Target, nucleoid-associated protein from Rhodopirellula sp.: MFKGLGNLGNIASMVGALQQLPDKMQELNERMKSERVNASSGCGTVHVSMNGVGHVEEVKIAGDLTGENLEHAIRDATNAAGAAAKQLYAEAMGQMARDMDLNLPGIDNILTNLTGGS
Starting binder, a nanobody: QVQLVESGGGLVQAGGSLRLSCAASGSIHSINVMGWYRQAPGKQRELVAAIILGSTIIYADSVKGRFTISRDNAKNTVYLQMNSLKPGDTAVYYCNLIAITRFRADSYWGQGTQVTVSS

Predicted starting complex, target first:
């Protein structure tokens, strides 16, 4: 147990938190698999349910669209669900970092790269 | 798998300089933390310096102003320039890489390189 709360002297706690990161990431990943987001196409015809790691769980089509209109609606709903899933992951990652008392310089860059670059 | 190979350790007189190198090979992801730790006999391993994503740098207070960490991203190699060495810097120096992906993080260690500073 360590209380290095001096000035800029919390480096030991930051390094300890980094070494816990593998286990914390595994826990986060398992939680994201169980969480769900939902999105609909702009027209409201297609609904997509997706988990926090980007797996589509359900697609429902509630209308009589065909051809290109249906294809466009599916793309819209799927992209919206994907965006919601990325947001869910980003929020969960941010909360994990706060819970770990992870005050690393550049933490925002890590979160940005994990949520947008991968 | 990531492998880390340290080099550059040795014996040096107080006031002297050494440059440590750590080459990382294998499946190295762009999101990572590389750094140097040291362990003197009978003591716990402690952070010396770390570089986050190749740009953000952290130093232990005991080495600020004397040590400089840098990184060659093309070679995935991190360096520790150690100037104004003191007998208290004597330790085994270990390279560490924490590889971070969307769904996991993994920590890798080198085998260590001895640095001995004579008075």

The target sequence may be one domain of the full protein. Structures and outcomes here are all computed: a model predicts each complex, and its own view of the interface stands in for binding, with nothing measured. Binder numbering runs sequentially along the chain.

The site is mostly greasy. Target helices supply Leu8, Ile11, Ala12, Val15, Leu18, Leu21, Pro22, Met25, Ile107, Ile110 and Leu111, with Gln19, Asn29 and Tyr89 as more polar points; loops add Val53, Leu114 and Thr115. In the starting binder, CDR1 and CDR2 cover the isoleucines near the target's C-terminal end, and CDR3 runs along Leu18, Leu21, Asn29 and Tyr89. Asn96 and Ser107 of the binder each hydrogen-bond to target Gln19.

The first mutant is T101G/R102P/F103Y, all in CDR3. Thr101 only grazes target Met25 and Leu114. Arg102 lies on Tyr89 and bonds to it through its backbone; Phe103 sits among Asn29, Val53 and Tyr89. Predicted binding to the target moves upward, and the mutant becomes the template. Pro102 keeps the backbone bond and now meets Leu114 and Thr115, while Tyr103 gains a backbone bond to Asn29 and touches Thr115. The whole pose shifts, too. Perhaps uncharged proline suits the greasy Leu114 better than arginine does, but the three mutations arrive together and none can be credited alone.

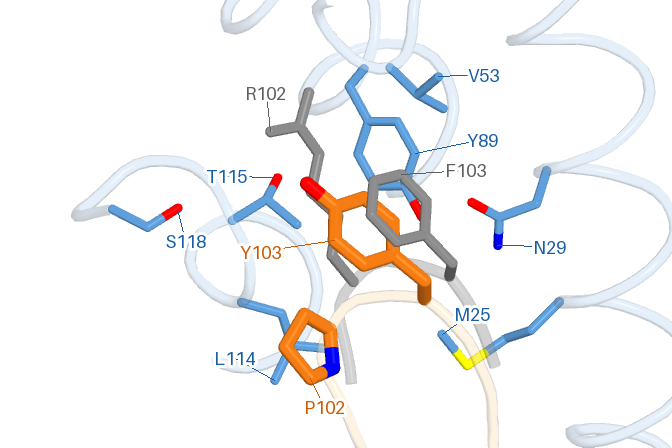
R102P and F103Y, with the old side chains gray, the new ones orange and target residues including Asn29, Tyr89, Leu114 and Thr115 blue. Each close-up shows one of several predicted models, with close polar atoms joined by dashes; the text goes by what most predictions agree on, which may be fewer bonds.

Next comes P102F/Y103H/S107W. In the template, Pro102 and Tyr103 hold the contacts just described, and Ser107 lightly touches target Gln19 and Pro22. This mutant loses a great deal of predicted affinity, so the template stands. The model finds no placement it trusts, so there are no new contacts to read. One possible reason is bulk: phenylalanine and tryptophan are much larger than the proline and serine they replace.

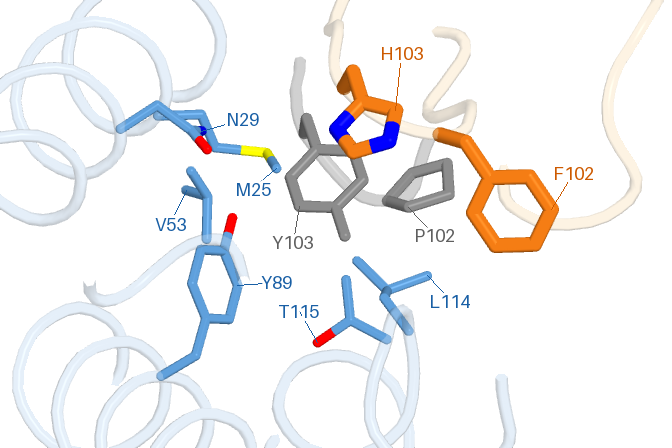
P102F and Y103H laid onto the template's pose, near target Asn29, Val53, Tyr89 and Leu114.

L53F/I58T/S107K changes two CDR2 residues and one in CDR3. Leu53 rests on target Ile107, Ile58 on Met14, and Ser107 still makes only light contact with Gln19 and Pro22. Predicted binding of this mutant is better than that of the template, which it replaces. Phe53 now covers both Ile107 and Ile110, Thr58 meets Ile11, and the Lys107 side chain bonds to the backbone of Gln19. Nearby, Ala50 and Ile52 reach Val15 and Thr56 reaches Ile11, while Tyr37 lets go of Val15. The larger aromatic surface at 53 probably helps, though the gain belongs to the set.

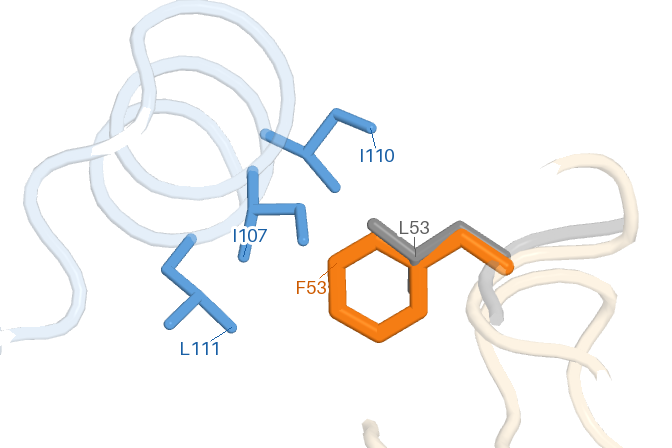
L53F beside target Ile107, Ile110 and Leu111.

P102A/Y103I trims the tip of CDR3. Pro102 has light contact with target Met25, Tyr89, Leu114 and Thr115; Tyr103 bonds to Asn29 through its backbone and lies against Val53, Tyr89 and Thr115. With these mutations, the binder is predicted to bind the target less tightly, and the template is kept. Ala102 holds on to Leu114, but Ile103 keeps only the backbone bond. The likely cost is the lost aromatic ring, which isoleucine cannot replace against Tyr89.

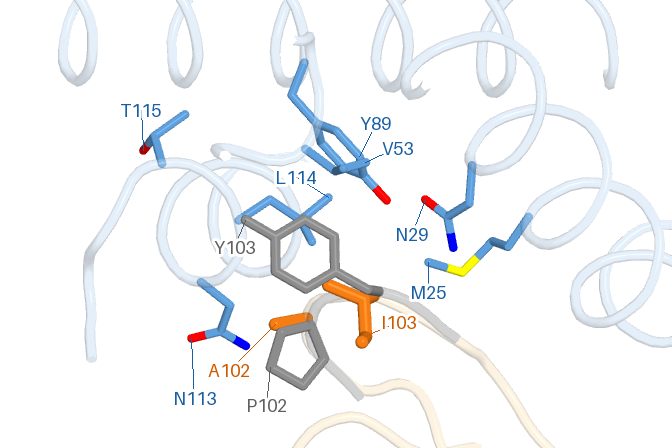
P102A and Y103I near target Asn29, Val53, Tyr89, Leu114 and Thr115.

F53L/Y103R/K107D alters three contacts at once: Phe53 on target Ile107 and Ile110, Tyr103 on Val53, Tyr89 and Thr115, and the Lys107 side-chain bond to the backbone of Gln19. Against the template, the mutations are predicted to leave a much poorer binder, and they are dropped. Leu53 reaches only Ile110, Arg103 keeps Tyr89 and the Asn29 bond, and Asp107 merely brushes Gln19 and Pro22. Contact shrinks at all three positions, which plausibly explains the fall without saying which matters most.

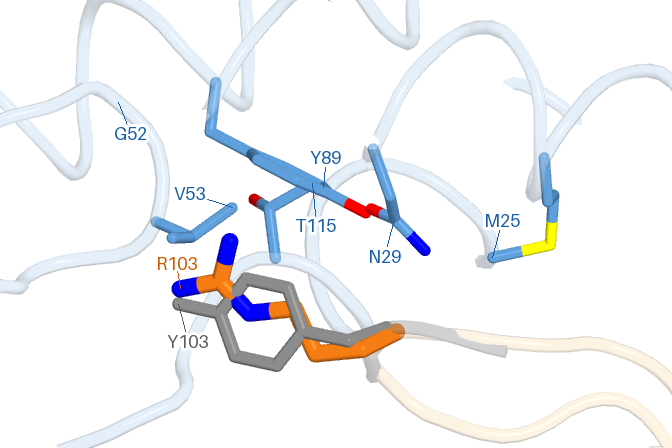
Y103R near target Asn29, Val53, Tyr89 and Thr115.

T56R/A99D follows. Thr56, in CDR2, sits on target Ile11; Ala99, in CDR3, has no lasting contact with the target. Relative to the template, this mutant probably binds about the same, by prediction, and the template stays. The Arg56 side chain gives up Ile11 and bonds to the backbone of Pro105, while Asp99 still touches nothing. Phe53 also picks up Leu18 and Leu111. A greasy contact traded for a polar one may roughly balance.

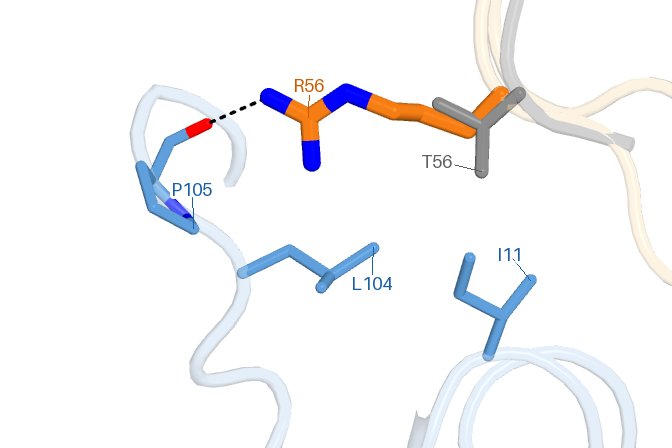
T56R near target Ile11, Leu104 and Pro105.

H29S/T56R keeps the arginine and pairs it with a CDR1 change. His29 makes no steady contact with the target, and Thr56 again starts on Ile11. Predicted binding to the target moves in neither direction to speak of, so the template is unchanged. Arg56 makes the same bond to the Pro105 backbone, and Ser29 stays clear of the target. The same exchange at 56 may again come out even.

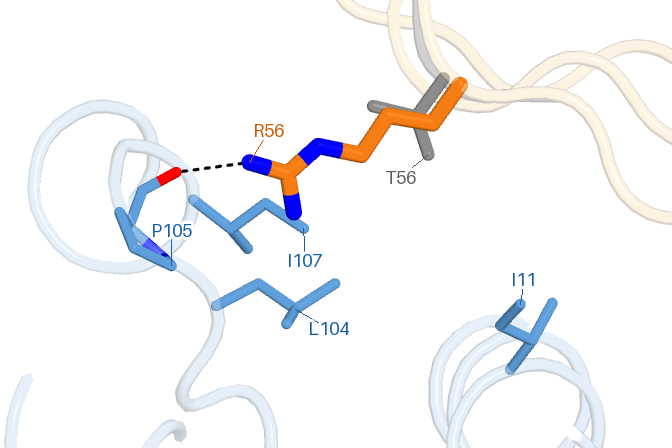
T56R near target Ile11, Leu104, Pro105 and Ile107.

F53I/G101D/Y103L returns to the two aromatic residues, Phe53 on target Ile107 and Ile110 and Tyr103 on Val53, Tyr89 and Thr115. Gly101 between them in sequence just grazes Met25 and Leu114. The mutant loses predicted affinity by a wide margin and is set aside. Ile53 keeps only Ile110; Leu103 keeps Tyr89 and its backbone bond to Asn29; Asp101 touches no more than glycine did. Two aromatic rings give way to smaller aliphatic chains, a likely part of the loss, although the new charge at 101 may contribute.

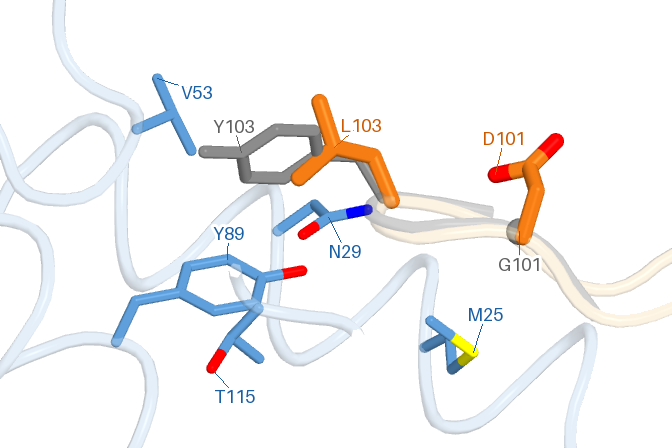
G101D and Y103L near target Met25, Asn29, Val53, Tyr89 and Thr115.

H29S/A99D joins two mutations already seen separately, each then beside T56R. Neither His29 nor Ala99 has a steady contact with the target. Predicted binding after this pair is better than that of the template, and the mutant takes its place. Ser29 and Asp99 still touch nothing on the target; the only gain is Ile100 reaching Leu114. The contacts don't explain the improvement, and they don't divide it between the two mutations.

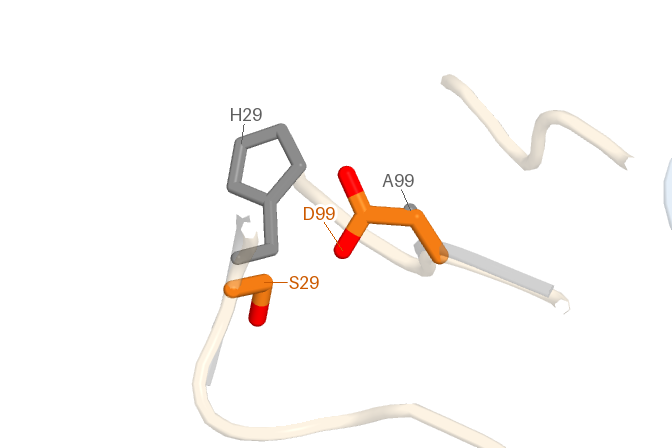
H29S and A99D, with no target residue close enough to be drawn.

T58M/Y103G/A105S is built on that new template. Thr58 lies on target Ile11, Tyr103 holds Val53, Tyr89 and Thr115, and Ala105 nestles against Leu21 and Pro22. With these mutations the binder is predicted to bind far less tightly, and the template remains. The pose shifts: Met58 touches Ile11 and Met14, Gly103 has only its backbone bond to Asn29, and Ser105 moves to Pro22, Met25 and Gln26. Ala50 and Ile52 leave Val15, and Thr56 leaves Ile11. Glycine has no side chain to fill tyrosine's place, a probable share of the cost.

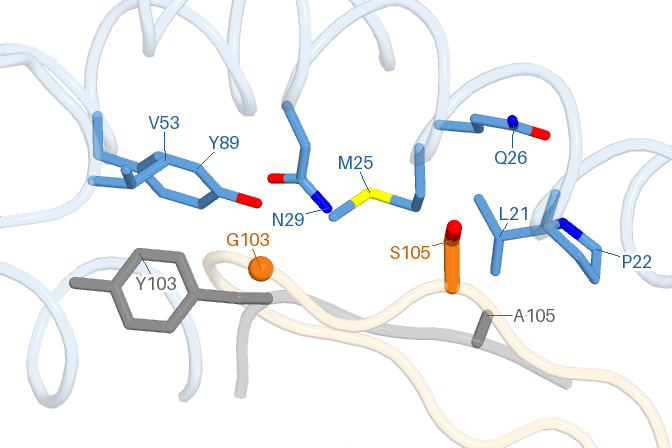
Y103G and A105S near target Leu21, Pro22, Met25, Asn29 and Tyr89.

T58F/Y103S/A105V tries other side chains at the same three positions, whose template contacts are unchanged. Against the template, it is predicted to be a much poorer binder, and it is not carried on. The model reaches no dependable pose, so the contacts cannot say why. Serine is small and polar where tyrosine offered a broad ring, which may be one cause among three.

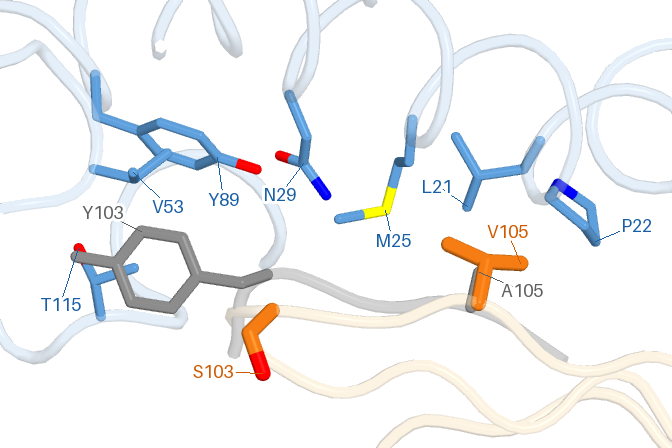
Y103S and A105V laid onto the template's pose, near target Leu21, Pro22, Asn29, Val53 and Tyr89.

G101R/Y103G/A105S repeats two earlier mutations with a new partner. Gly101 grazes target Met25 and Leu114, Tyr103 makes its usual contacts, and Ala105 sits on Leu21 and Pro22. Relative to the template, this mutant probably binds worse, by prediction, and the template holds. Gly103 adds a backbone-to-backbone bond with Leu114 but loses all side-chain contact; Ser105 keeps both of its neighbors, and Arg101 only skims Asn113 and Leu114. The missing tyrosine side chain again looks costly. With T58M in place of G101R the predicted fall was larger, a hint that Met58 is the worse companion.

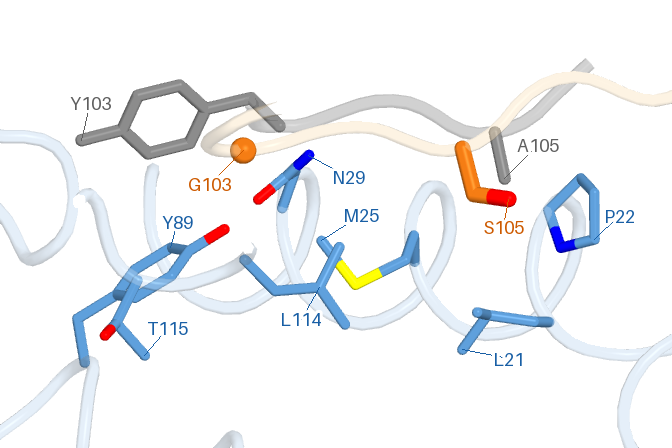
Y103G and A105S near target Leu21, Pro22, Asn29, Tyr89 and Leu114.

I98H/R104V/A105L works along CDR3. Ile98 lies on target Leu18 and Gln19, Arg104 lightly touches Met25, and Ala105 fits against Leu21 and Pro22. Predicted binding to the target drops steeply, and the template stays. No reliable pose emerges. Histidine is more polar than isoleucine beside Leu18, and leucine is bulkier than alanine; either could contribute, but nothing separates them.

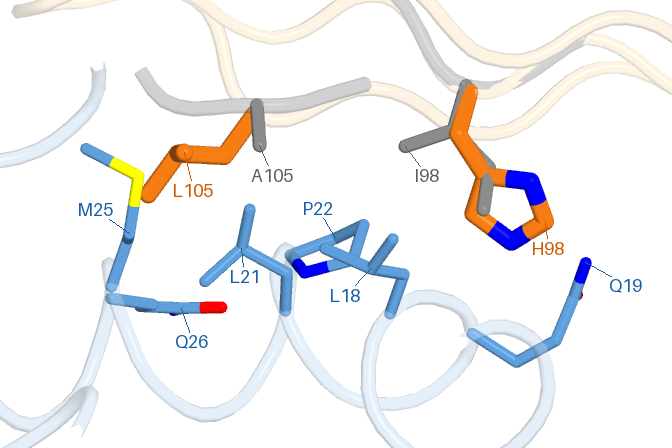
I98H and A105L laid onto the template's pose, near target Leu18, Gln19, Leu21 and Pro22.

T58M/G101R/Y103F combines Met58 and Arg101 with a mutation that removes only tyrosine's hydroxyl. In the template, Thr58 meets target Ile11, Gly101 brushes Met25 and Leu114, and Tyr103 spans Val53, Tyr89 and Thr115. The mutant loses much of its predicted affinity and is discarded. Phe103 retains Tyr89, Thr115 and the Asn29 bond but not Val53. Met58 reaches Ile11 and Ala12, yet Ala50 loses Val15 and Thr56 loses Ile11. Methionine's extra bulk may disturb CDR2, as both Met58 mutants lose these neighboring contacts.

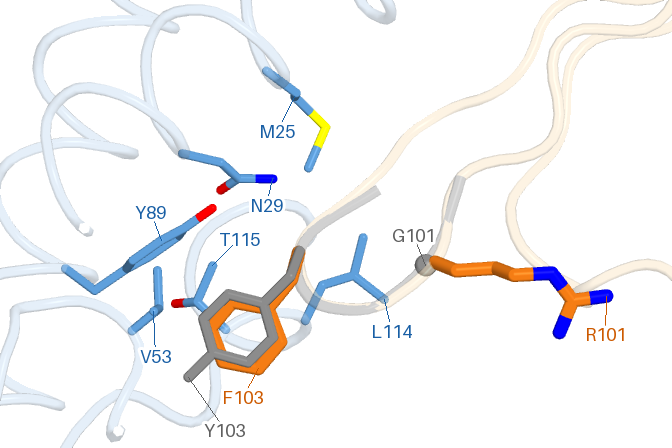
G101R and Y103F near target Met25, Asn29, Val53, Tyr89 and Leu114.

I57T/P102K/Y103G spans CDR2 and CDR3. Ile57 barely meets target Ile11, Pro102 rests on Leu114 and Thr115, and Tyr103 has its full set of contacts. Predicted binding of this mutant is far worse than that of the template, which is retained. The pose moves, Lys102 finds no steady partner, and Gly103 loses even the Asn29 bond, just skimming Asn113 and Leu114. A charged lysine is probably a poor match for greasy Leu114, though the loss at 103 is confounded with it.

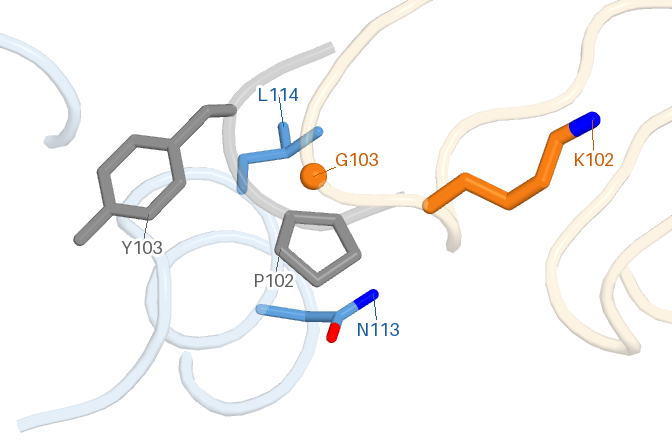
P102K and Y103G, with the old binder laid onto the new pose, near target Asn113 and Leu114.

F53T/N96Y/D106G touches three separate points: Phe53 on target Ile107 and Ile110, Asn96 bonded to Gln19, and Asp106 lightly against Pro22. With these mutations, the binder is predicted to bind the target much less tightly, and the template is kept. The model offers no pose worth trusting. Threonine is smaller and more polar than phenylalanine, so it likely covers the isoleucines poorly; the shares of the other two mutations stay unknown.

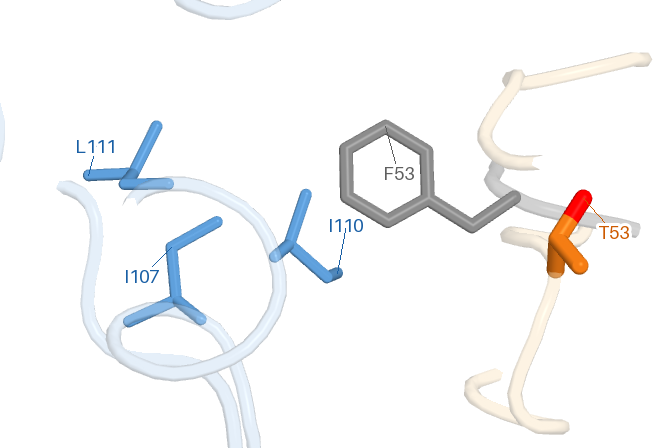
F53T beside target Ile107, Ile110 and Leu111.

I31M/F53M/Y103F exchanges greasy residues for greasy ones. Ile31, in CDR1, sits on target Ile110, Phe53 on Ile107 and Ile110, and Tyr103 on Val53, Tyr89 and Thr115. Against the template, the mutations are predicted to leave a poorer binder, so they go no further. Met31 gains Asn109 and Asn113, and Phe103 gains Gly116 and a backbone-to-backbone bond with Leu114. Met53, however, keeps only Ile110, and Phe103 loses Val53. Losing the aromatic ring at 53 may outweigh the added contacts.

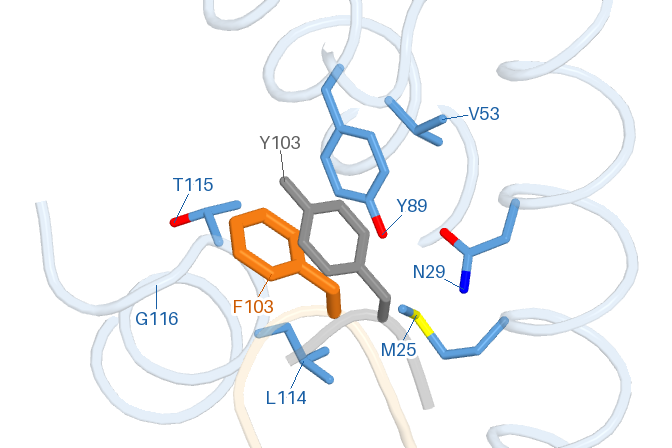
Y103F near target Asn29, Val53, Tyr89, Leu114, Thr115 and Gly116.

I31L/I57K makes one conservative change and one that adds charge. Ile31 rests on target Ile110, and Ile57 has slight contact with Ile11. Relative to the template, the mutant probably binds worse, by prediction, and the template stands. Leu31 keeps Ile110 and adds Asn113, Lys57 still only grazes Ile11, and Tyr103 loses Val53. Lysine's charge beside Ile11 may be unwelcome, but the contacts explain little of the drop.

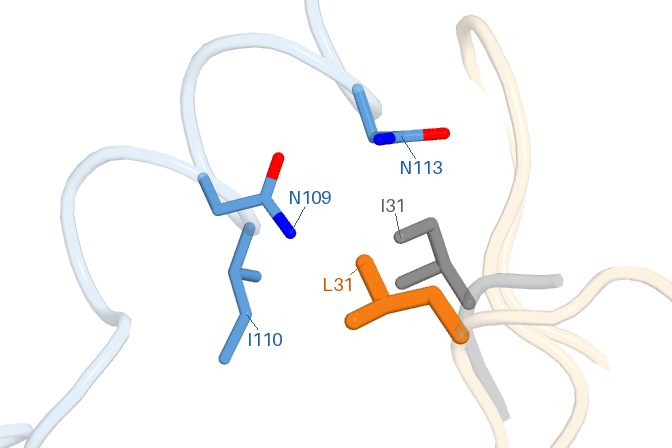
I31L near target Asn109, Ile110 and Asn113.

The best design overall is the H29S/A99D mutant, which also carries L53F, I58T, T101G, R102P, F103Y and S107K. It is predicted to bind far better than the starting binder, with a confidently modelled interface.

Best binder: QVQLVESGGGLVQAGGSLRLSCAASGSISSINVMGWYRQAPGKQRELVAAIIFGSTITYADSVKGRFTISRDNAKNTVYLQMNSLKPGDTAVYYCNLIDIGPYRADKYWGQGTQVTVSS

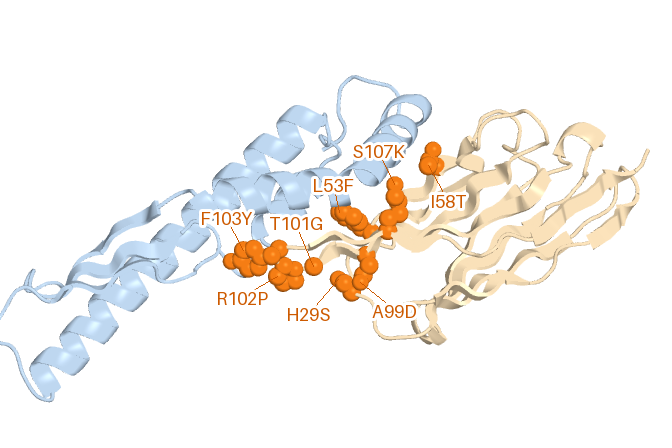
The whole complex, with the target pale blue, the binder pale orange and the side chains that differ from the start shown as orange spheres.

What this target wants, as far as the predictions favor anything, is a greasy, well-fitted surface with a few polar anchors. Position 103 carries much of the CDR3 contact and favors tyrosine: His, Ile, Arg, Leu, Gly, Ser and even Phe all appear in weaker mutants, though always with other mutations. Position 53 favors phenylalanine over target Ile107 and Ile110; Leu, Ile, Thr and Met all come with losses, again in company.

Proline at 102 suits Leu114 and Thr115, and small alanine at 105 suits Leu21 and Pro22. Isoleucines at 98 and 100 lie along the greasy groundwork of Leu18, Leu21 and Leu114. Polar side chains earn a place where they have a partner: Asn96 on Gln19, and Lys107 on the Gln19 backbone. Threonine at 58 looks safer than Met or Phe, while Thr56 tolerates arginine without clear gain. Ser29 and Asp99 help as a pair, for reasons the contacts don't show.

The predictions advise against shrinking the aromatics at 53 and 103, adding bulk at 58 or 105, or placing charge at 102. Most of these lessons come from grouped mutations, so single changes at each position would be the natural way to test them.